This binder covers a patch of its target built from helix ends, loops and the edge of a strand. The target is phospholipase D from Serratia plymuthica, a member of an enzyme family that cleaves phospholipids. Nobody has tested binding in the laboratory: the structures and the effects of the changes described here are all computed by a structure prediction model.

Target sequence: MPAAQANTSVVTGFSPNGEALRLVIGTIASANTRVDVAAYTFTSKPVAEALVNALRRGVQVRVVADYKQNADRYSAITFLANQGVAVRLNDKYLAQHNKFLIVDSVTVQTGSFNYSSAASYKNAENVIVLLNAPGVASDYQSTFDQLWAEGQQVNKTY

Starting binder sequence: GISPEQRKLVELPKRVFEEAKYPYDAEELVELAKEGASMEEILKALRKEWFEGDEMEEFGRELKALAKKGASPEELAELFARFLKRP

Modelled complex:
Amino acid sequence: MPAAQANTSVVTGFSPNGEALRLVIGTIASANTRVDVAAYTFTSKPVAEALVNALRRGVQVRVVADYKQNADRYSAITFLANQGVAVRLNDKYLAQHNKFLIVDSVTVQTGSFNYSSAASYKNAENVIVLLNAPGVASDYQSTFDQLWAEGQQVNKTY
Amino acid sequence: GISPEQRKLVELPKRVFEEAKYPYDAEELVELAKEGASMEEILKALRKEWFEGDEMEEFGRELKALAKKGASPEELAELFARFLKRP
Repeated sequence: MPAAQANTSVVTGFSPNGEALRLVIGTIASANTRVDVAAYTFTSKPVAEALVNALRRGVQVRVVADYKQNADRYSAITFLANQGVAVRLNDKYLAQHNKFLIVDSVTVQTGSFNYSSAASYKNAENVIVLLNAPGVASDYQSTFDQLWAEGQQVNKTY
Repeated sequence: GISPEQRKLVELPKRVFEEAKYPYDAEELVELAKEGASMEEILKALRKEWFEGDEMEEFGRELKALAKKGASPEELAELFARFLKRP
């Protein structure tokens, strides 16, 4: 037999005890080549910092987020753009309500978790991470690519 | 370097988080203050981060009303503390 692919595995994490946040951050931290994020509300500085840290390691990072939820000057979206992360806002839908990220074309994080402190510490949330799941990652990647293509770039403010 | 006035804008939310026993990003507060954000603007950013749905909208309405009436940074931070500590 040729070398077997690593088995698909699944990890879960929940809020409000911080477990979901730690799982999301850990998933981003594992990235070697690419992280693509589709977000509804993106206000979490810890998640934003994990993405910036990945960028500094040479990982390609893209974020597409809902326009109405994230179009203010003090948002984490602005922070990401100012740090050099490629960021777009999508206004094509009533709400761009996805909350997922794809790591290295093989790992998907999804669930109910907005990238916010409320989702980390106040809300009951679920996160699931599918590791070594290239078929699932490909499906999510197709959705991300469409949301990205429809989005408008957020420029640096300084 | 931040001014004494800007330092208050950082210290008030910091104390609210510490009393509520929630983590917070001290550098975020400093960055907002250095960019010239008022207490109202700092709390609007924290509102989106810490509240959702009806709670977010209620806090937003109360914050705007108090700020319009000239509430002090201390009074605005007290409003934030009440909402943050809700179960």

The patch is mostly polar, with a few larger side chains. On the target's helices lie Lys45, Glu49, Ser117, Ala118, Tyr121 and Lys122, and its strand adds Glu125. Loops supply Thr41, Thr43, Ser44, Lys68, Gln69, Asp72, Arg73, Tyr74, Ser75, Asn114, Ser116 and Asn123. Two tyrosines offer broad aromatic faces, Tyr74 toward one side and Tyr121 toward the other, with charged and hydrogen-bonding groups around them.

The starting binder meets this patch mainly with its second and third helices and the loops beside them. Each candidate below changes the running best, which at first is this starting design.

## Candidate 1: Y22A and A37H

Both changes fall in binder loops. Tyr22 lies against the target's Tyr121, while Ala37 rests on the target's Tyr74. One change removes an aromatic ring and the other adds one. Does the exchange pay?

Prediction: the pair ranks worse, and the running best stays as it is. The model gives no dependable placement for either new side chain, so the contacts cannot explain the result. Alanine is much smaller than tyrosine and probably covers less of Tyr121, but the two changes are not separated.

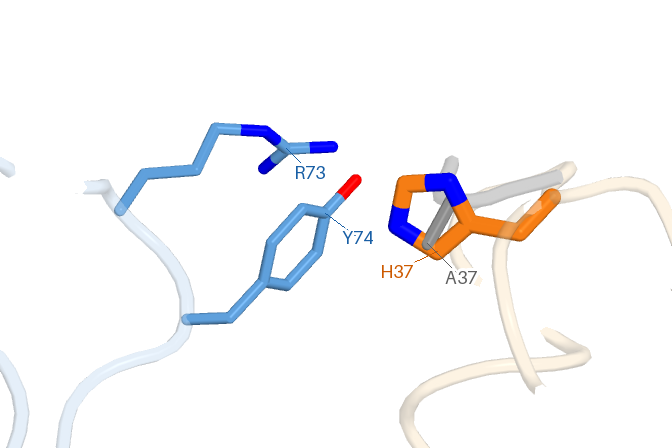
Close-up of A37H, with the old side chain in gray, the new one in orange and the target's Arg73 and Tyr74 in blue. Each close-up shows one of several predicted models, with close polar atoms joined by dashes; the text goes by what most predictions agree on, which may be fewer bonds.

## Candidate 2: E52Y

Glu52 sits in the loop after the binder's third helix. It hydrogen-bonds to the target's Asn114, Ser116 and Asn123 and touches Ala118, yet it also lies near Glu125, which carries the same negative charge. Would a large, neutral tyrosine be a better neighbor?

Prediction: E52Y is predicted to weaken binding by a large margin, so it is not kept. Tyr52 has no reliable modelled position. A likely reason is that tyrosine, bulkier and without a carboxylate, cannot replace glutamate among these polar groups.

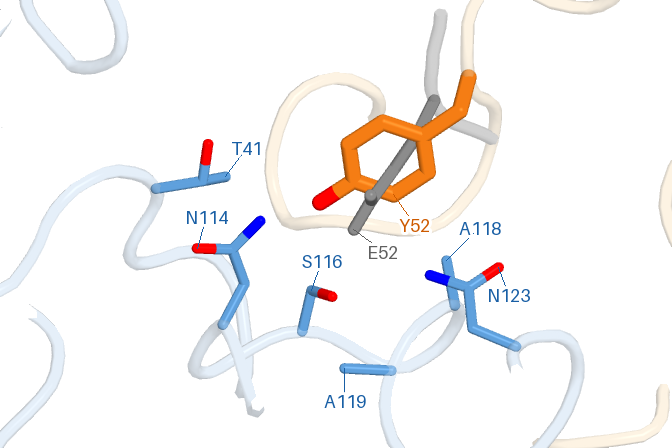
Close-up of E52Y, laid onto the earlier design's pose, with the target's Thr41, Asn114, Ser116, Ala118, Ala119 and Asn123.

## Candidate 3: E49D

Glu49, on the binder's third helix, touches the target's Thr43 and Ser117. Its side chain hydrogen-bonds to Ser117, and its backbone bonds to the backbone of Ser117 and Ala118. Aspartate keeps the charge but is one carbon shorter. Does that small difference matter here?

Prediction: E49D is predicted to boost binding strongly, and it becomes the running best. The backbone bonds remain, and the side chain of Asp49 now hydrogen-bonds to Thr43 as well as Ser117. Elsewhere, the binder's Asp25 gains a salt bridge with the target's Lys45 and its Ala45 settles on Tyr74, while Glu52 loses its bond to Ser116. The shorter side chain probably suits this close contact better.

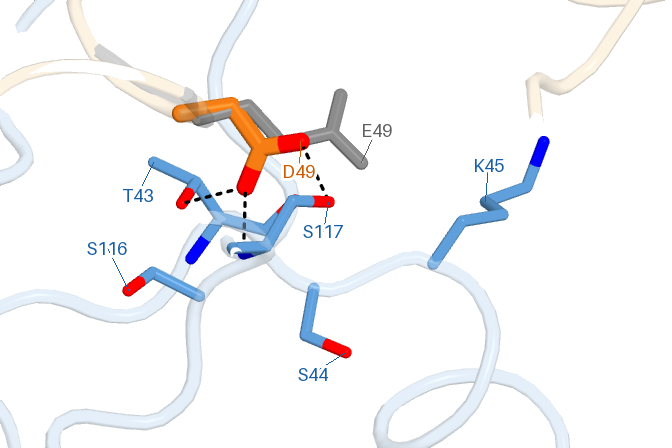
Close-up of E49D, with the target's Thr43, Ser44, Lys45, Ser116 and Ser117.

## Candidate 4: Y22L and E28Q

In the running best, the binder's Tyr22 lies against the target's Tyr121 and Lys122. Glu28, on the second helix, makes only slight contact with Lys45 and Tyr74. Can leucine stand in for the ring while glutamine gives up a charge?

Prediction: this candidate ranks about level with the running best, which is retained. Leu22 keeps a light touch on Tyr121 and Lys122, and Gln28 has no lasting contact with the target. The modelled contacts thin out without a matching drop in rank, and they do not say why. Because the changes came together, one could be masking the other.

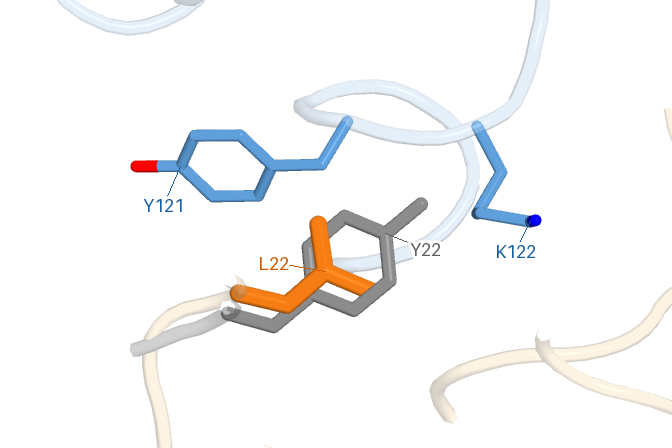
Close-up of Y22L, with the target's Tyr121 and Lys122.

## Candidate 5: L32W

Leu32, on the binder's second helix, leans on the target's Tyr74. Tryptophan is larger and aromatic. Is there room for it, and is there anything to gain?

Prediction: L32W is a better predicted binder and becomes the running best. Trp32 covers Tyr74 and extends to Ser75, and the binder's Ala37 also comes to rest on Tyr74. The salt bridge between the binder's Asp25 and the target's Lys45 disappears. The gain probably reflects the broader aromatic surface offered to Tyr74.

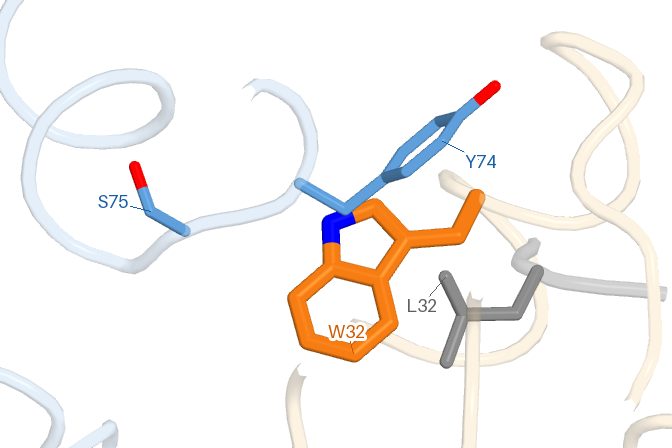
Close-up of L32W, with the target's Tyr74 and Ser75.

## Candidate 6: D49N

Asp49 now hydrogen-bonds to the target's Thr43 and Ser117, and its backbone pairs with Ser117 and Ala118. Asparagine has nearly the same size but no charge. Does this position depend on the negative charge?

Prediction: D49N leaves the ranking essentially unchanged, so Asp49 stays in the running best. Asn49 reproduces the contacts of Asp49, although the binder shifts in its pose: Tyr22 moves from Tyr121 to Thr43, and Pro23 leaves Tyr121. The similar outcome suggests that size and hydrogen bonding count for more here than charge.

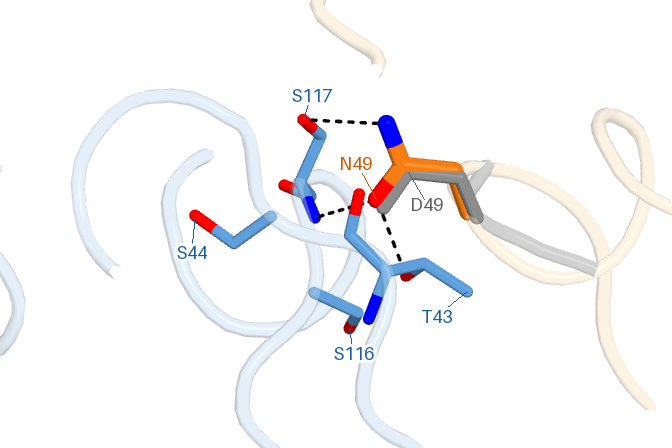
Close-up of D49N, with the target's Thr43, Ser44, Ser116 and Ser117.

## Candidate 7: L84I

Leu84 lies on the binder's last helix. Its contact with the target is a hydrogen bond from its own backbone to Lys122. What happens when the side chain becomes isoleucine, an isomer of leucine?

Prediction: L84I comes out on a par with the running best and is not carried forward. The backbone bond to Lys122 is still there. That makes sense, since the change alters only the side chain and keeps it oily and equal in size.

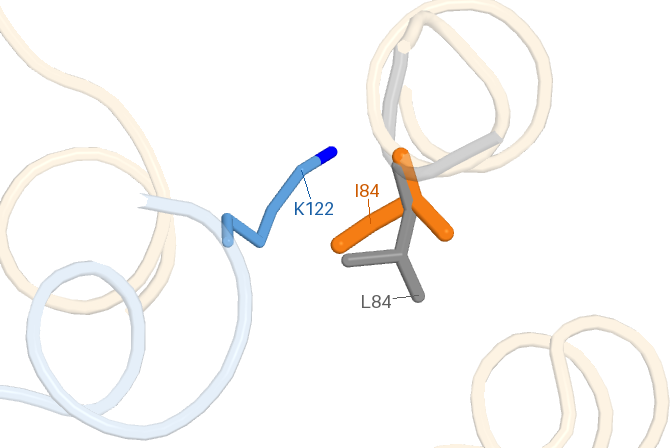
Close-up of L84I, with the target's Lys122.

## Candidate 8: E41D and K44E

Both residues are on the binder's third helix. Glu41 lies against the target's Tyr74, whereas Lys44 has no lasting contact with the target. One change shortens an acid, and the other reverses a charge. Should either be felt at the interface?

Prediction: the pair is predicted to strengthen binding, and both changes enter the running best. Asp41 still rests on Tyr74, and Glu44 still has no steady partner on the target. The contacts therefore leave the gain unexplained, and it cannot be assigned to one change or the other.

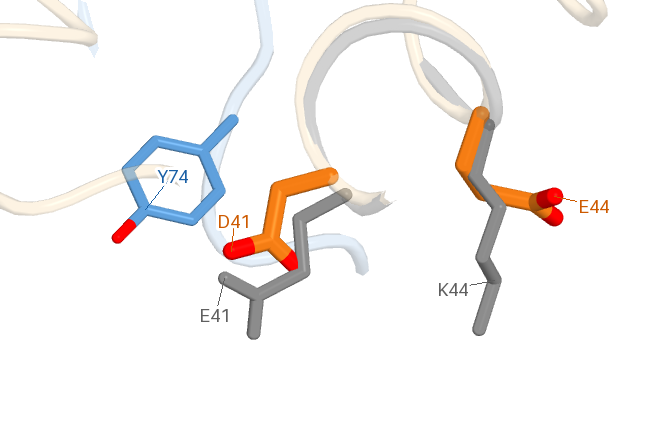
Close-up of E41D and K44E, with the target's Tyr74.

## Candidate 9: E52S

In the running best, the binder's Glu52 hydrogen-bonds to the target's Asn123 while remaining close to the like-charged Glu125. Serine removes that repulsion and can still form hydrogen bonds. Is it a sensible trade?

Prediction: E52S is predicted to diminish binding severely, and Glu52 stays. The model does not place Ser52 with confidence. Serine is much shorter, so it probably cannot reach the target's polar groups as glutamate does.

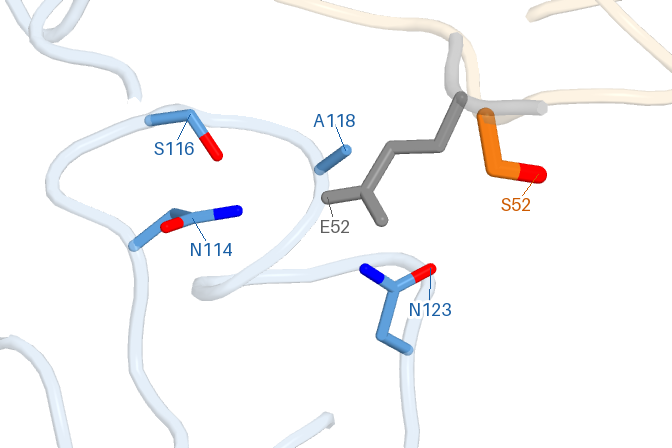
Close-up of E52S, with the target's Asn114, Ser116, Ala118 and Asn123.

## Candidate 10: F51H

Phe51 is in the loop beside Glu52 and only grazes the target's Ala118. Histidine is also aromatic, but more polar. With so little contact at stake, how much can the change matter?

Prediction: F51H is a far poorer predicted binder, and the running best stands. His51 lightly touches Ala118 and Lys122. Trp32 even gains a hydrogen bond to the target's Tyr158, Glu28 reaches Phe79, and the backbone of Glu35 bonds to Tyr74, while Ala45 loses its contact with Tyr74. These contacts do not account for so large a drop.

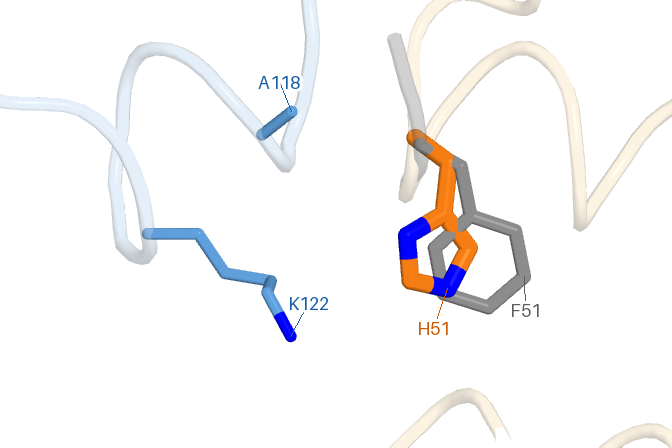
Close-up of F51H, with the target's Ala118 and Lys122.

## Candidate 11: E35G and K48N

Glu35, on the binder's second helix, lightly touches the target's Arg73 and Tyr74. Lys48, on the third helix, forms a salt bridge with Asp72. Can the binder manage with glycine at one position and a neutral asparagine at the other?

Prediction: the pair is predicted to destabilize the complex markedly and is dropped. Neither new residue has a trustworthy modelled position. Asparagine has no positive charge to offer Asp72, which may contribute, but the share of each change is unknown.

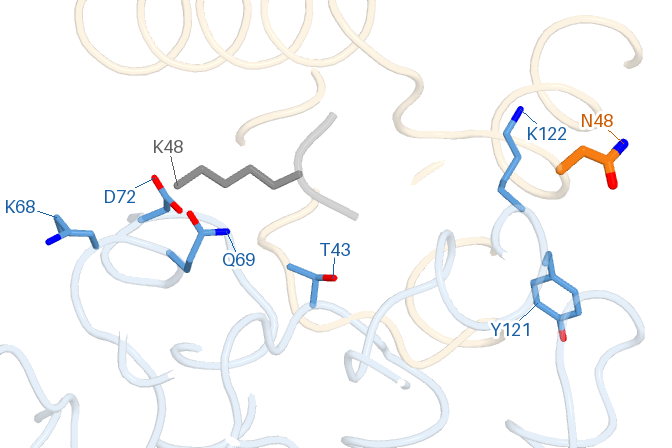
Close-up of K48N, laid onto the earlier design's pose, with the target's Thr43, Lys68, Gln69, Asp72, Tyr121 and Lys122.

## Candidate 12: W32M and K48Y

The binder's Trp32 covers the target's Tyr74 and Ser75, and Lys48 pairs with Asp72. Methionine is flexible and oily; tyrosine is large but uncharged. Do they make adequate substitutes?

Prediction: this candidate ranks worse, leaving the running best in place. Met32 keeps Tyr74 but not Ser75. Tyr48 lies against Gln69 and Asp72 without a salt bridge, and Ala45 leaves Tyr74. Lost aromatic cover and lost charge pairing are both plausible causes, and this candidate cannot tell them apart.

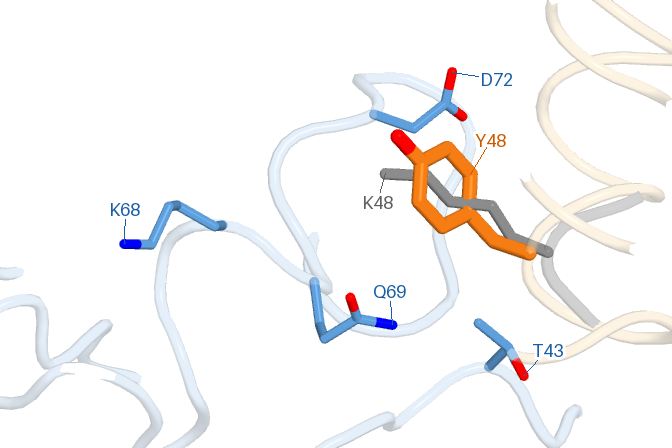
Close-up of K48Y, with the target's Thr43, Lys68, Gln69 and Asp72.

## Candidate 13: Y22R and D49E

Tyr22 rests on the target's Tyr121, and Asp49 hydrogen-bonds to Thr43 and Ser117. Arginine brings a long, charged side chain to the loop, while glutamate restores the starting residue at position 49. How do they fare together?

Prediction: the pair ranks far worse, and neither change is kept. The side chain of Arg22 hydrogen-bonds to the backbone of Tyr121, and Glu49 keeps its bond to Ser117 but not the one to Thr43. The binder's Glu55 gains a salt bridge with Lys122, while the backbone bonds from Leu84 and Arg86 to Lys122 vanish. The longer acid at 49 may again fit less well, though Y22R could share the blame.

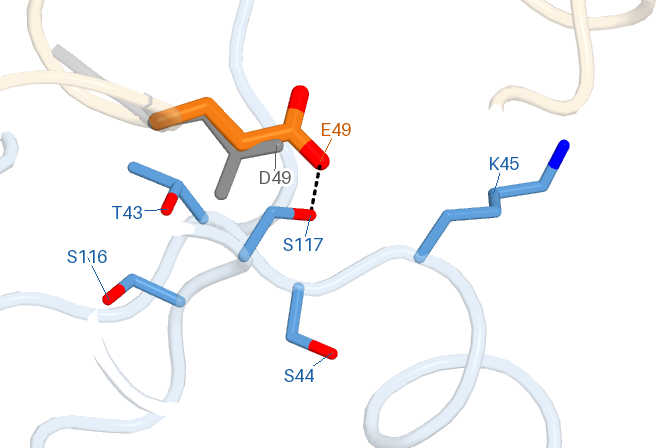
Close-up of D49E, with the target's Thr43, Ser44, Lys45, Ser116 and Ser117.

## Candidate 14: W50F

Trp50, on the binder's third helix, lies across the target's Ser117, Tyr121 and Lys122. Phenylalanine is aromatic too, only smaller. Is being aromatic enough?

Prediction: W50F is predicted to weaken binding greatly, so Trp50 remains. Phe50 still meets Ser117 but no longer Tyr121 or Lys122. The backbone bonds from Leu84 and Arg86 to Lys122 are lost as well, despite a new salt bridge from Glu55 to that lysine. The smaller ring probably covers too little of the surface.

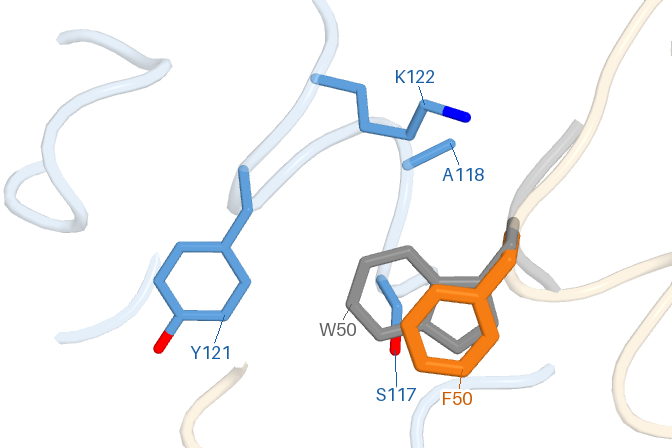
Close-up of W50F, with the target's Ser117, Ala118, Tyr121 and Lys122.

## Candidate 15: W50V

The same tryptophan, with the same three target neighbors, is now exchanged for valine, which is compact, oily and not aromatic. Can nearby residues cover for it?

Prediction: W50V is a much poorer predicted binder, and the running best is unchanged. Val50 has just a faint contact with Ala118. Tyr22 and Tyr24 move onto Ser117, but Tyr22 leaves Tyr121, and the backbone bonds to Lys122 are lost again. Valine is probably too small to fill the space left by tryptophan.

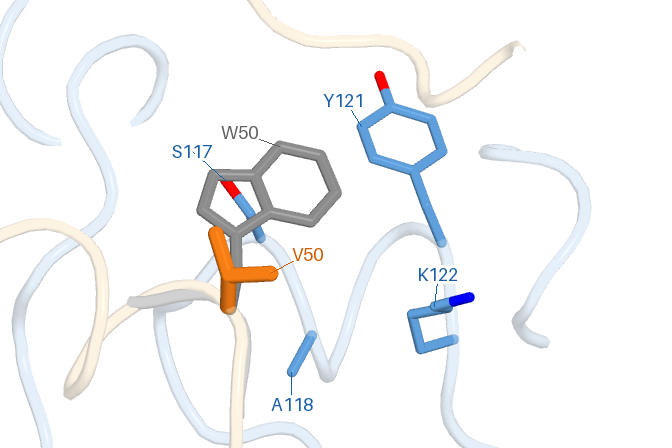
Close-up of W50V, with the target's Ser117, Ala118, Tyr121 and Lys122.

## Candidate 16: E27W

Glu27, on the binder's second helix, sits near the target's Glu49, so two negative charges face each other. Tryptophan would end that repulsion and add a broad surface. Does it help?

Prediction: E27W ranks worse and is set aside. Trp27 does find contacts, against Lys45 and Phe79, while Ala45 loses Tyr74. The contacts gained look favorable on their own, so they do not explain the decline.

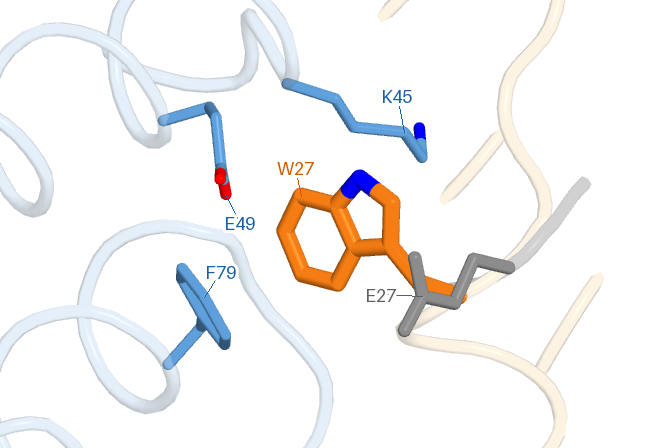
Close-up of E27W, with the target's Lys45, Glu49 and Phe79.

## Candidate 17: Y22I

Tyr22 returns, this time alone. It lies against the target's Tyr121, and isoleucine would keep the oily character without the ring. Is that sufficient?

Prediction: Y22I is predicted to diminish binding by a large margin, and Tyr22 is retained. Ile22 has no lasting contact with the target. The smaller side chain probably fails to cover Tyr121.

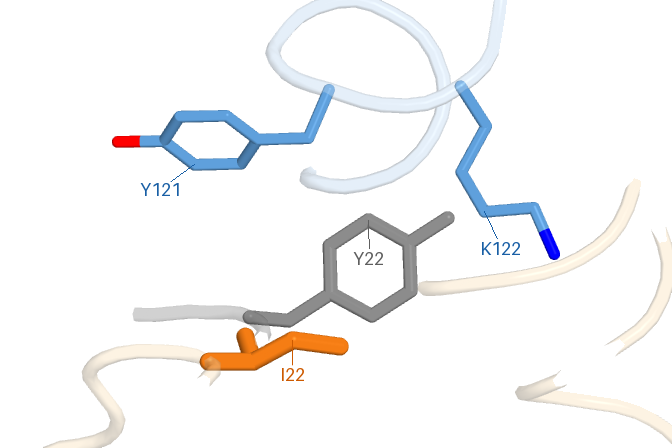
Close-up of Y22I, with the target's Tyr121 and Lys122.

## Candidate 18: D49N and E52S

Asp49 bonds to the target's Thr43 and Ser117, and Glu52 bonds to Asn123 near Glu125. Both changes have appeared singly on earlier running bests. What happens when they are combined?

Prediction: the combination is predicted to destabilize the complex strongly, and the running best stays. Neither new residue is confidently placed. Since D49N alone made little difference and E52S alone was far worse, the loss of Glu52 is the likelier source.

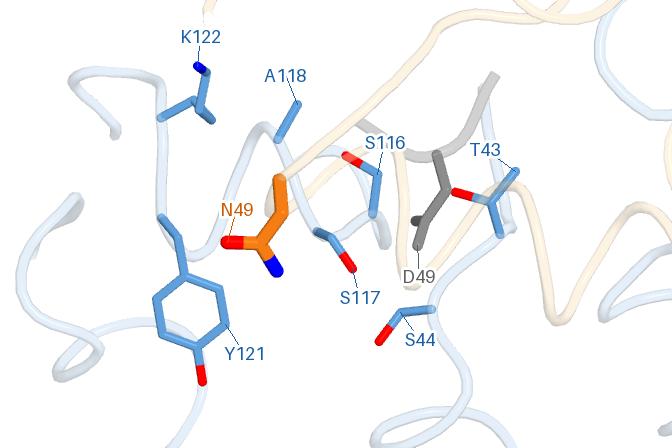
Close-up of D49N, laid onto the earlier design's pose, with the target's Thr43, Ser44, Ser116, Ser117, Ala118, Tyr121 and Lys122.

## The overall best

The best design is the one reached with candidate 8. It carries E49D, L32W, E41D and K44E, and is predicted to bind far better than the starting design.

Final binder sequence: GISPEQRKLVELPKRVFEEAKYPYDAEELVEWAKEGASMEDILEALRKDWFEGDEMEEFGRELKALAKKGASPEELAELFARFLKRP

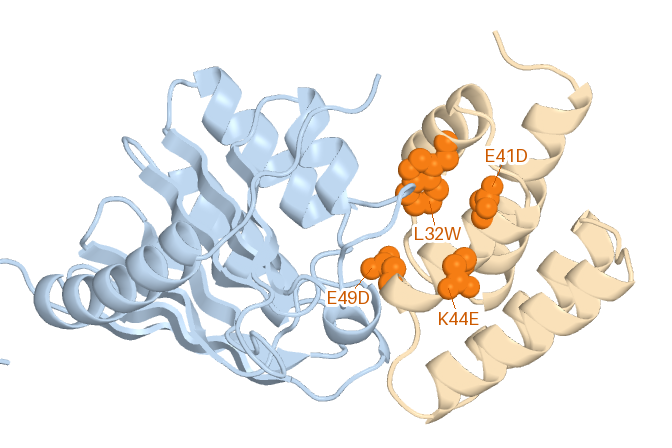
The whole final complex, with the target in pale blue, the binder in pale orange and the side chains that differ from the start as orange spheres.

## What this target wants from a binder

The predictions favor a large aromatic residue at each tyrosine. Near Tyr121, Trp50 is the clearest case, since both phenylalanine and valine are far worse there. Tyr22 also seems worth keeping: isoleucine alone is far worse, although leucine held level when paired with E28Q. At Tyr74, tryptophan is favored over leucine at position 32.

Beside Thr43 and Ser117, position 49 favors a short side chain that can hydrogen-bond. Aspartate and asparagine rank alike, and aspartate clearly outranks glutamate. Position 52 favors glutamate despite the nearby Glu125; both serine and tyrosine are far worse. Lysine at 48 suits Asp72, but its replacements were always tested alongside other changes, so that lesson is tentative.

Position 84 accepts leucine or isoleucine, as its contact comes from the backbone. Phe51 and Glu27 are best left alone, for reasons the contacts do not show. The acids at 41 and 44 help as a pair, with their separate shares unknown. Above all, the predictions advise against shrinking Trp50 or replacing Glu52 simply to escape a like charge.